Target, the GrdX protein from Bacillota: MADNMNYQIVTNNPNVKDSYNQVIFVEGSFEDVLFKVRDLVHTGFELINHPLGASIRMFFSPYRSIIIGEKLQKTNDIHIETIENSISNYKKHMKVRKPDIVNAEDYALIDSELLKSSLDEFKRIYN

Starting minibinder: SPLVKKLLSEIKYLKKVYKNKSPKLFKLLERYEKYVIELENDESIDEEEKEEKFMEILDQVMQLQ

Backbone model:
Amino acid sequence: MADNMNYQIVTNNPNVKDSYNQVIFVEGSFEDVLFKVRDLVHTGFELINHPLGASIRMFFSPYRSIIIGEKLQKTNDIHIETIENSISNYKKHMKVRKPDIVNAEDYALIDSELLKSSLDEFKRIYN
Amino acid sequence: SPLVKKLLSEIKYLKKVYKNKSPKLFKLLERYEKYVIELENDESIDEEEKEEKFMEILDQVMQLQ
Repeated sequence: MADNMNYQIVTNNPNVKDSYNQVIFVEGSFEDVLFKVRDLVHTGFELINHPLGASIRMFFSPYRSIIIGEKLQKTNDIHIETIENSISNYKKHMKVRKPDIVNAEDYALIDSELLKSSLDEFKRIYN
Repeated sequence: SPLVKKLLSEIKYLKKVYKNKSPKLFKLLERYEKYVIELENDESIDEEEKEEKFMEILDQVMQLQ
């Protein structure tokens, strides 16, 4: 069955890459995922979930999955502000710490479960 | 310790939430519960280091709230 929801997942998480068809995989860091999303939002893609999630503690994860929507003719200024603020906030908090690569498998699992929840919420709202 | 009691209480609550919703998260929470108990009882690790490790686990479980 073809997926008729217009979205893509921008992620560096290999568990997400292997589980979904609509993936833009980023070979890099959490920050590299943010940069990729920023570039896409600036070309007109909608931002569906918050790039940093609900908790400042999310910053210790080496993995992030972010949902973008359809590409619009005009950019969304609110979404541009959101992703730019997210990058600034990430850089500020990560000046003196590094991602926790020792527990990377746990963070990858958590990221994929949080993505599943975000997708379920997105599909519920827009169906 | 109050931190350990809070952490174990949260883990036990989340185990109930995810028992039938995500076998993967349930197993992760079981691993965290065992680790917290073992870490609390490990006299070879100083209390400051224990607190750092407890806070790492708390960070991960708080994402699941």

The site on GrdX combined nonpolar and charged surface. Its helices presented the hydrophobic or aromatic side chains of Met58, Phe60, Tyr107, Leu109 and Ile110, along with basic Arg57 and Lys116 and acidic Asp106 and Glu113. Loops contributed Ser55, Asp100 and Asn103.

All structures and outcomes here were predicted computationally, and none was tested by experiment. Each mutant was made from, and compared with, the best design up to that point, called the reference. The first reference was the starting minibinder, which could not be placed on the target with confidence.

## Mutant 1: L25V+D59F

L25V+D59F was inferior to the reference by the score. It shortened a hydrophobic side chain in binder helix 2 and replaced an acid with an aromatic ring in helix 3. Neither design had a reliable placement, so contacts could not explain the loss, and the effects of the two substitutions could not be separated.

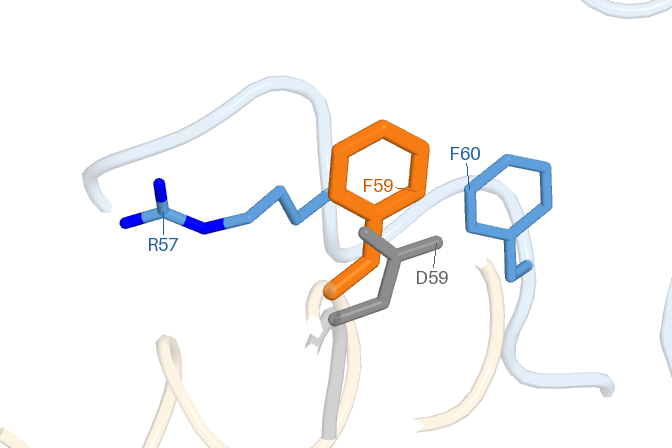
D59F with target Arg57 and Phe60; in the close-ups, the old side chain is gray, the new one orange and the target's residues blue. Here and below, any dashes link polar atoms that lie close in one sampled model; some don't hold up in repeat predictions, and the text doesn't count them.

## Mutant 2: K24F

K24F also proved inferior by the score. A flexible, positively charged side chain in binder helix 2 became a rigid, nonpolar ring. The binder's position on GrdX stayed uncertain, leaving no structural explanation.

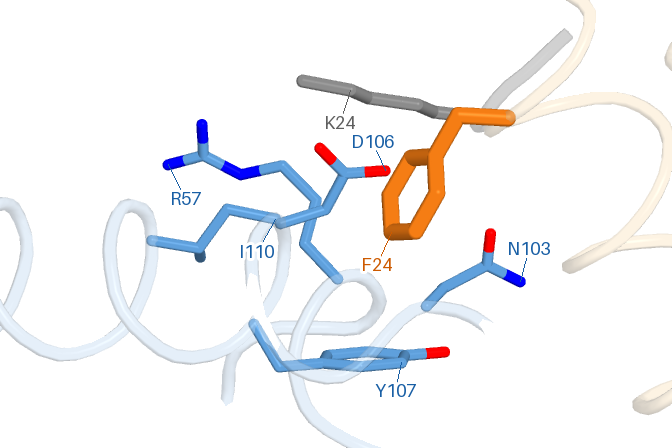
K24F, with the old binder laid onto the new pose, beside target Arg57, Asn103, Asp106, Tyr107 and Ile110.

## Mutant 3: D59A

D59A left the score essentially unchanged. The new alanine in binder helix 3 rested against target Arg57, whereas no trustworthy contacts could be assigned to the original aspartate. A recognizable contact was thus not enough to improve the design, and Asp59 was retained.

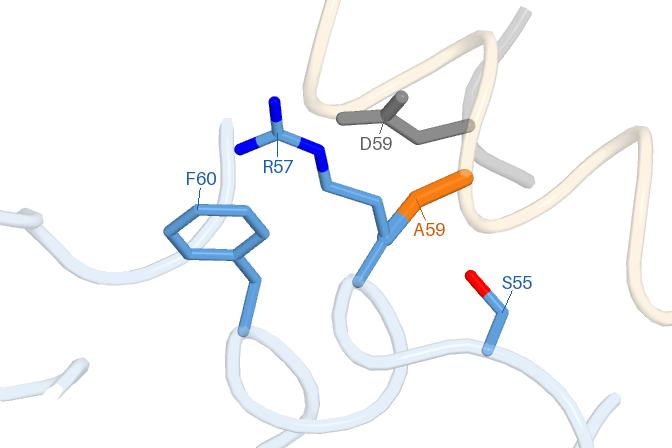
D59A with target Ser55, Arg57 and Phe60.

## Mutant 4: Q60D

By the score, Q60D was inferior to the reference. It exchanged a neutral amide in binder helix 3 for a shorter, negatively charged side chain. Aspartate is generally a poor helix former, which may have contributed, but there was no dependable pose in which to examine it.

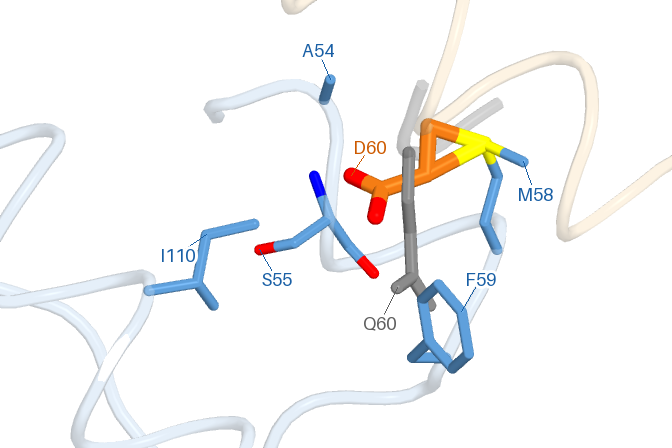
Q60D, with the old binder laid onto the new pose, beside target Ala54, Ser55, Met58, Phe59 and Ile110.

## Mutant 5: L28F

L28F gave an inferior score. Position 28 in binder helix 2 remained hydrophobic but became bulkier and aromatic. With the complex poorly defined both before and after, the cause of the decline was unclear.

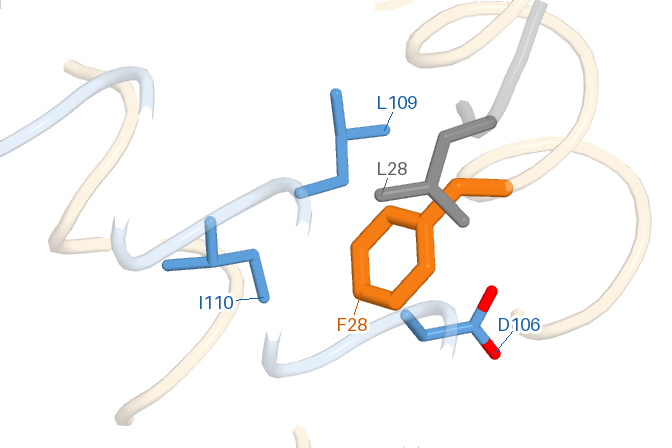
L28F with target Asp106, Leu109 and Ile110.

## Mutant 6: Q60E

Q60E was inferior by the score, and again no convincing pose emerged. Glutamate is close to glutamine in size and sits comfortably in helices. Since both acids had now done poorly at binder position 60, negative charge was a likelier common cause than length or helix preference.

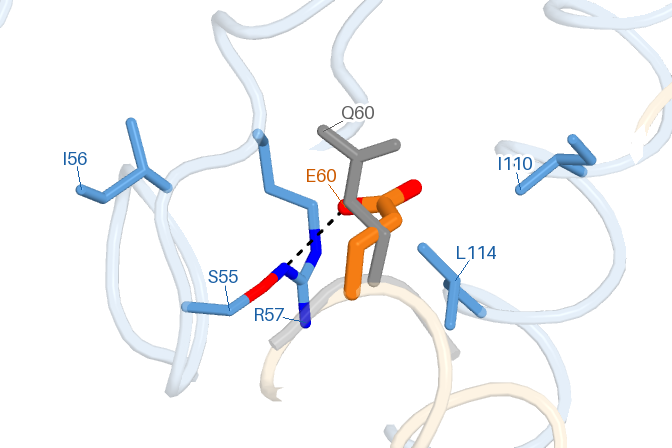
Q60E, with the old binder laid onto the new pose, beside target Ser55, Ile56, Arg57, Ile110 and Leu114.

## Mutant 7: E56S

E56S was superior by the score and became the reference. The previously unsettled binder now had a defined position, with Ser56 in helix 3 hydrogen bonded to target Asn103. Target Asp100 lay nearby, so removing a long, acidic side chain may have mattered as much as gaining the bond.

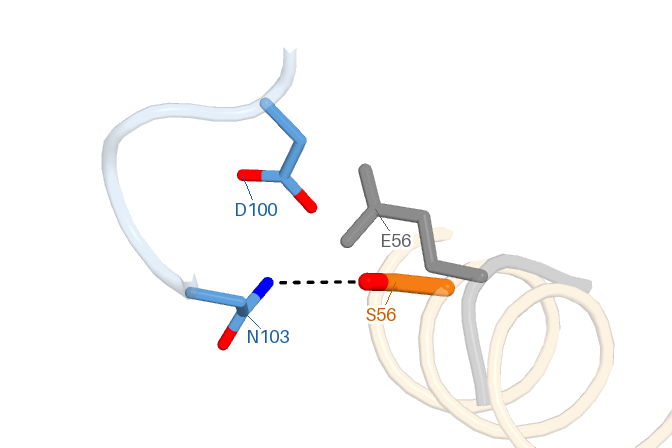
E56S with target Asp100 and Asn103.

## Mutant 8: S56N

Against the new reference, S56N was inferior by the score. Serine's hydrogen bond to target Asn103 disappeared, and the asparagine only grazed target Tyr107. Binder Leu64 gained a contact with target Ile110, but this did not compensate. Both side chains are neutral and polar, which suggested that serine's small size suited the position.

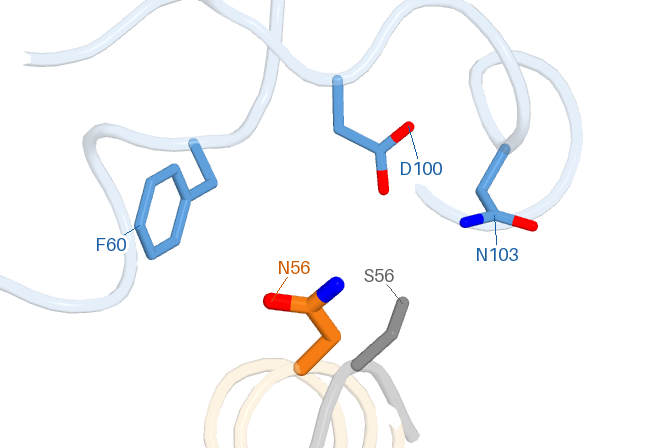
S56N with target Phe60, Asp100 and Asn103.

## Mutant 9: K24E

The charge reversal K24E produced an inferior score. Binder Lys24 had lain against target Leu109 and Glu113, while glutamate kept only the Leu109 contact. Repulsion between the new carboxylate and Glu113 was a plausible cause.

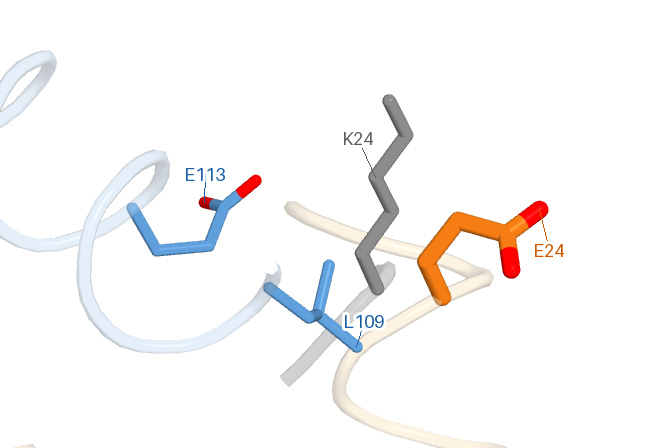
K24E with target Leu109 and Glu113.

## Mutant 10: R31N

R31N was far inferior by the score. Arg31 in binder helix 2 had formed a salt bridge with target Asp106, and with asparagine there the binder could no longer be placed reliably. Asparagine has neither the charge nor the reach of arginine, so this ion pair appeared to be an anchor.

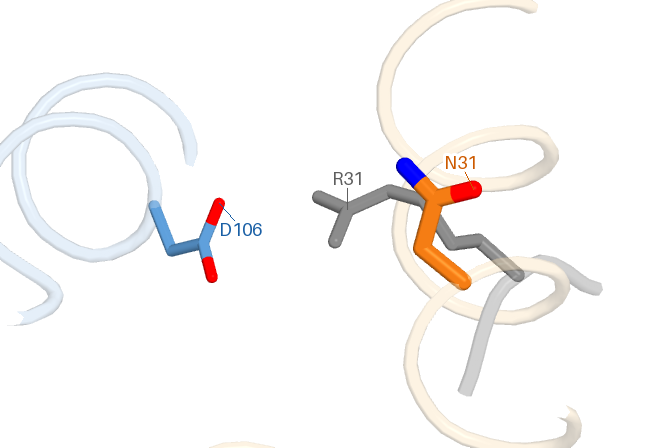
R31N with target Asp106.

## Mutant 11: L28K

With L28K, the design was far inferior by the score. Binder Leu28 had nestled against target Asp106, Leu109 and Ile110, whereas the mutant had no well-defined pose. Although lysine might in principle pair with Asp106, burying its charge against the nonpolar residues was probably too costly. Together with L28F, this pointed to a need for a hydrophobic side chain of moderate size.

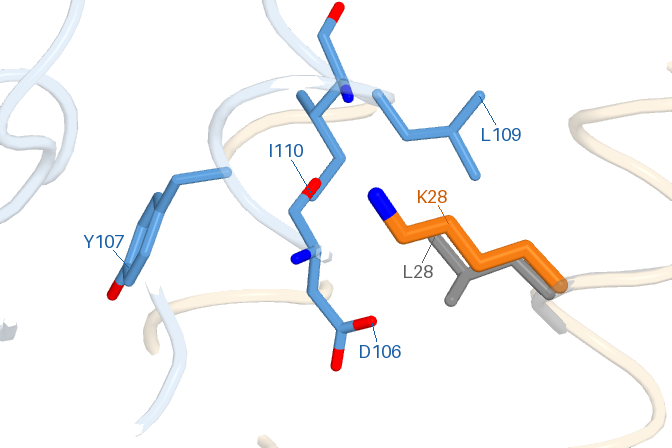
L28K, with the mutant laid onto the earlier design's pose, beside target Asp106, Tyr107, Leu109 and Ile110.

## Mutant 12: K24V

K24V scored about level with the reference and was not carried forward. Valine touched target Leu109 and Glu113, just as lysine had. A positive charge therefore seemed unnecessary at binder position 24, where an aliphatic surface could serve, although an acid and, in the starting design, an aromatic ring had both been unfavorable.

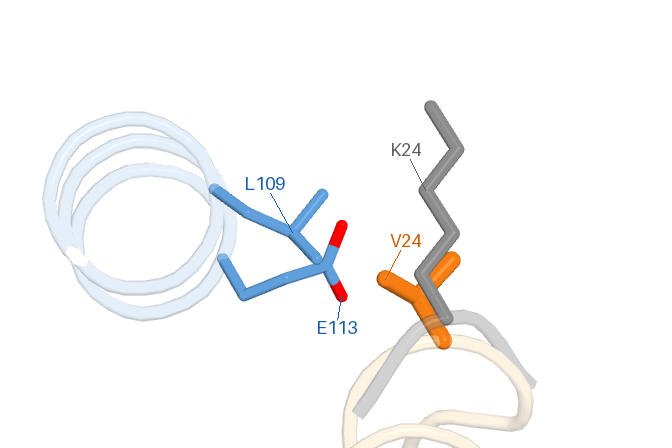
K24V with target Leu109 and Glu113.

## Mutant 13: Q60I+Q63M

Q60I+Q63M was far superior by the score, and both substitutions joined E56S in the reference. In binder helix 3, Ile60 lay against target Asn103 and Tyr107, and Met63 against target Arg57, Met58, Tyr107 and Ile110. The glutamines had touched these same residues. Elsewhere, binder Leu64 came into contact with target Ile110.

The partners of positions 60 and 63 stayed the same while the chemistry changed. Amides pay a penalty for leaving water unless they find hydrogen bonds, so nonpolar side chains probably suited the surface around target Tyr107 better. Neither substitution was tried alone, and the credit belonged to the pair.

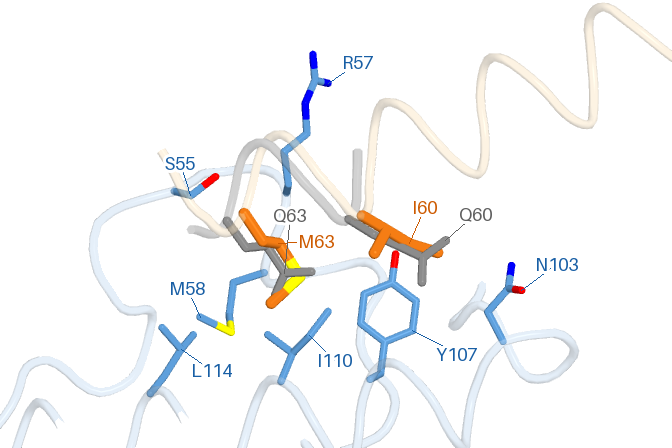
Q60I+Q63M with target Ser55, Arg57, Met58, Asn103, Tyr107, Ile110 and Leu114.

## Mutant 14: D59S

D59S made no appreciable difference to the score, and the reference kept Asp59. That aspartate had contacted target Arg57 and Phe60 and formed a salt bridge with the arginine; serine retained only the Phe60 contact. As with D59A, the acid appeared dispensable. The contrast with R31N showed that salt bridges in the same interface can differ greatly in predicted importance.

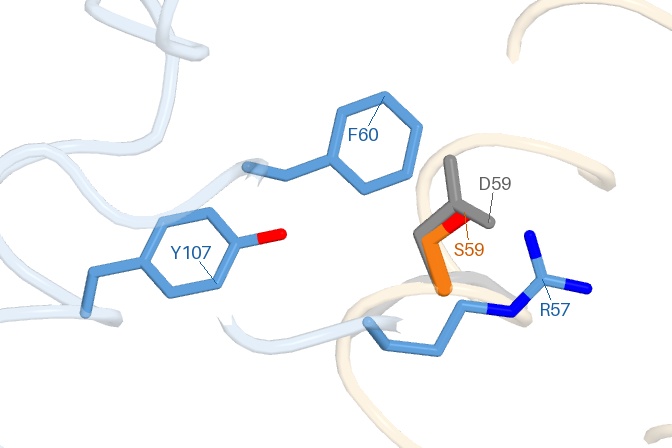
D59S with target Arg57, Phe60 and Tyr107.

## Mutant 15: K24V+I60E

By the score, K24V+I60E was far inferior, and the binder adopted a different pose. Binder Lys24 had touched target Leu109 and Glu113, near the like charge of Lys116, but Val24 met target Ile110 instead. Binder position 60 left target Asn103 and Tyr107. The glutamate lay against target Arg57 and Phe59, hydrogen bonded to the backbone of Met58 and Phe59, and formed a salt bridge with Arg97.

These new polar contacts did not amount to a better design. Because K24V had been neutral in an earlier reference, suspicion fell on I60E, although this mutant did not isolate it.

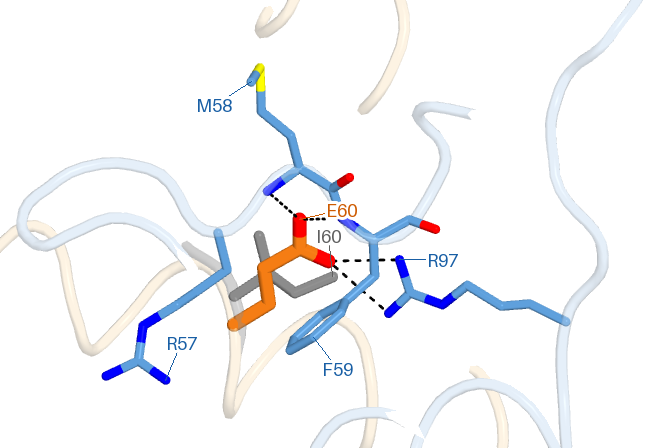
I60E, with the old binder laid onto the new pose, beside target Arg57, Met58, Phe59 and Arg97.

## Mutant 16: D59E+I60E

D59E+I60E gave a far inferior score. In the reference, binder Asp59 had engaged target Arg57 and Phe60, and Ile60 had covered target Asn103 and Tyr107. With adjacent glutamates, no credible placement remained. D59E preserved charge and was chemically the milder change, but its share of the loss was unknown.

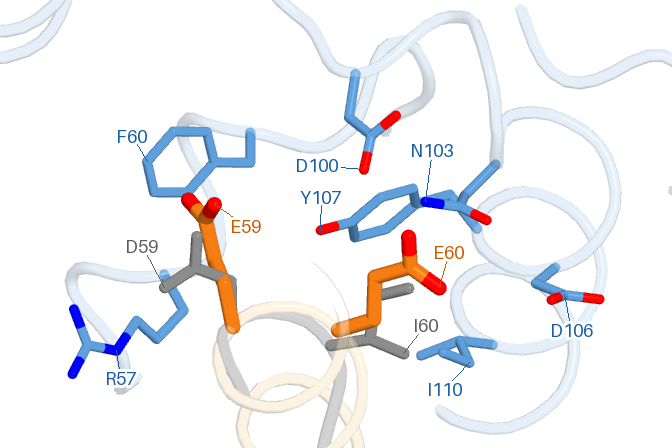
D59E+I60E, with the mutant laid onto the earlier design's pose, beside target Arg57, Phe60, Asp100, Asn103, Asp106, Tyr107 and Ile110.

## Mutant 17: I60E

I60E alone was far inferior by the score. Replacing the isoleucine that faced target Asn103 and Tyr107 was enough to leave the pose uncertain, and could account for the two preceding losses. Glutamate presumably gave up nonpolar packing while bringing negative charge toward target Asp100 and Asp106. This reading also fitted the earlier results for Q60D and Q60E.

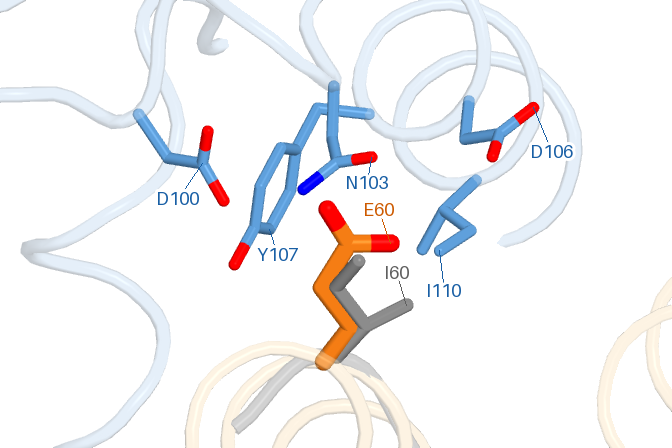
I60E, with the mutant laid onto the earlier design's pose, beside target Asp100, Asn103, Asp106, Tyr107 and Ile110.

## Mutant 18: I60E+M63E

I60E+M63E was likewise far inferior by the score. Binder Ile60 and Met63 had shared target Tyr107, with the methionine also reaching Arg57, Met58 and Ile110, but the mutant could not be positioned with confidence. An acid seemed a poor match for that largely nonpolar patch. However, I60E was already very damaging alone, so little could be concluded about M63E.

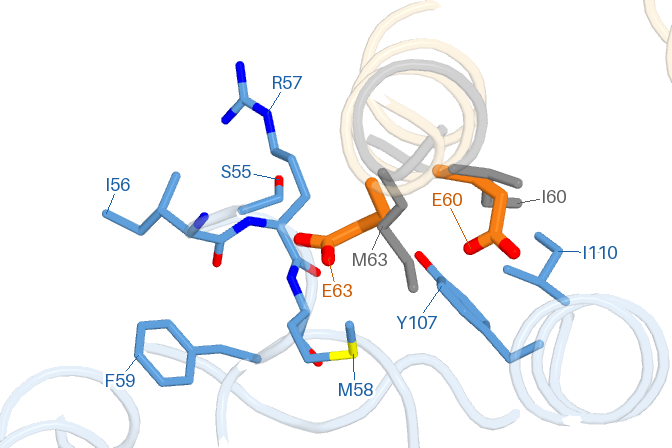
I60E+M63E, with the mutant laid onto the earlier design's pose, beside target Ser55, Ile56, Arg57, Met58, Phe59, Tyr107 and Ile110.

## Mutant 19: I57L

I57L was superior by the score and was carried forward. Neither isoleucine nor leucine at this position in binder helix 3 made a persistent contact with GrdX, and binder Ser56 lost its hydrogen bonds to target Asp100 and Asn103. The contacts therefore did not explain the gain. Leucine favors helices more than the beta-branched isoleucine does and may have improved the binder's own structure. The serine's hydrogen bonds were apparently not essential.

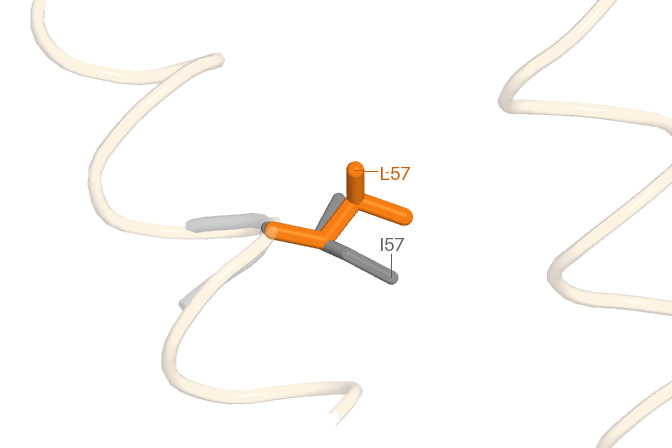
I57L, with no target residue close enough to be drawn.

## The final design

The best design overall carried E56S+I57L+Q60I+Q63M. It was far superior to the starting minibinder by the score, and its interface was predicted with confidence.

Final sequence: SPLVKKLLSEIKYLKKVYKNKSPKLFKLLERYEKYVIELENDESIDEEEKEEKFMSLLDIVMMLQ

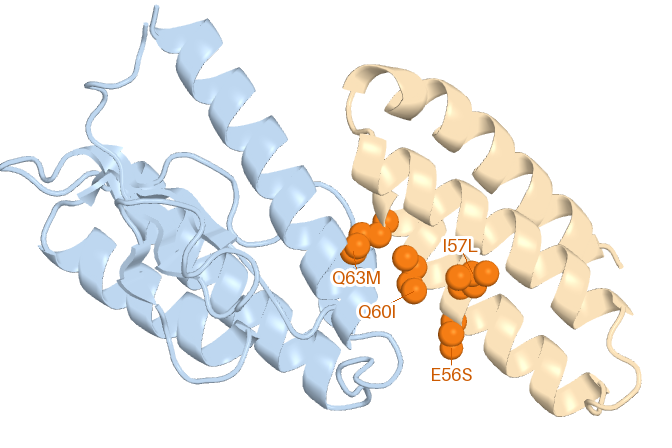
The whole final complex, with the target pale blue, the binder pale orange and the side chains that differ from the start as orange spheres.

## What the predictions favored against GrdX

The modelled interface rested on binder helices 2 and 3. In helix 2, the predictions favored leucine at position 28, against target Leu109 and Ile110, and arginine at position 31, paired with target Asp106. Position 24 accepted lysine or valine. Binder Tyr32 hydrogen bonded to target Asp106, binder Leu25 lay against target Ile110 and Glu113, and Ser22 in the preceding binder loop hydrogen bonded to Glu113, though none of these was varied alone.

In helix 3, the predictions favored the nonpolar pair Ile60 and Met63 around target Tyr107, flanked by binder Met62 on target Arg57 and binder Leu64 on target Ile110. They also preferred a small, neutral serine at position 56 and leucine at position 57, although neither kept a steady target contact in the end. Position 59 tolerated small neutral residues in place of aspartate.

The changes to avoid were, above all, an acid at binder position 60, lysine at 28 and loss of the long, basic side chain at 31. The predictions also disfavored phenylalanine at 24 or 28, glutamate at 24, and glutamate or asparagine at 56.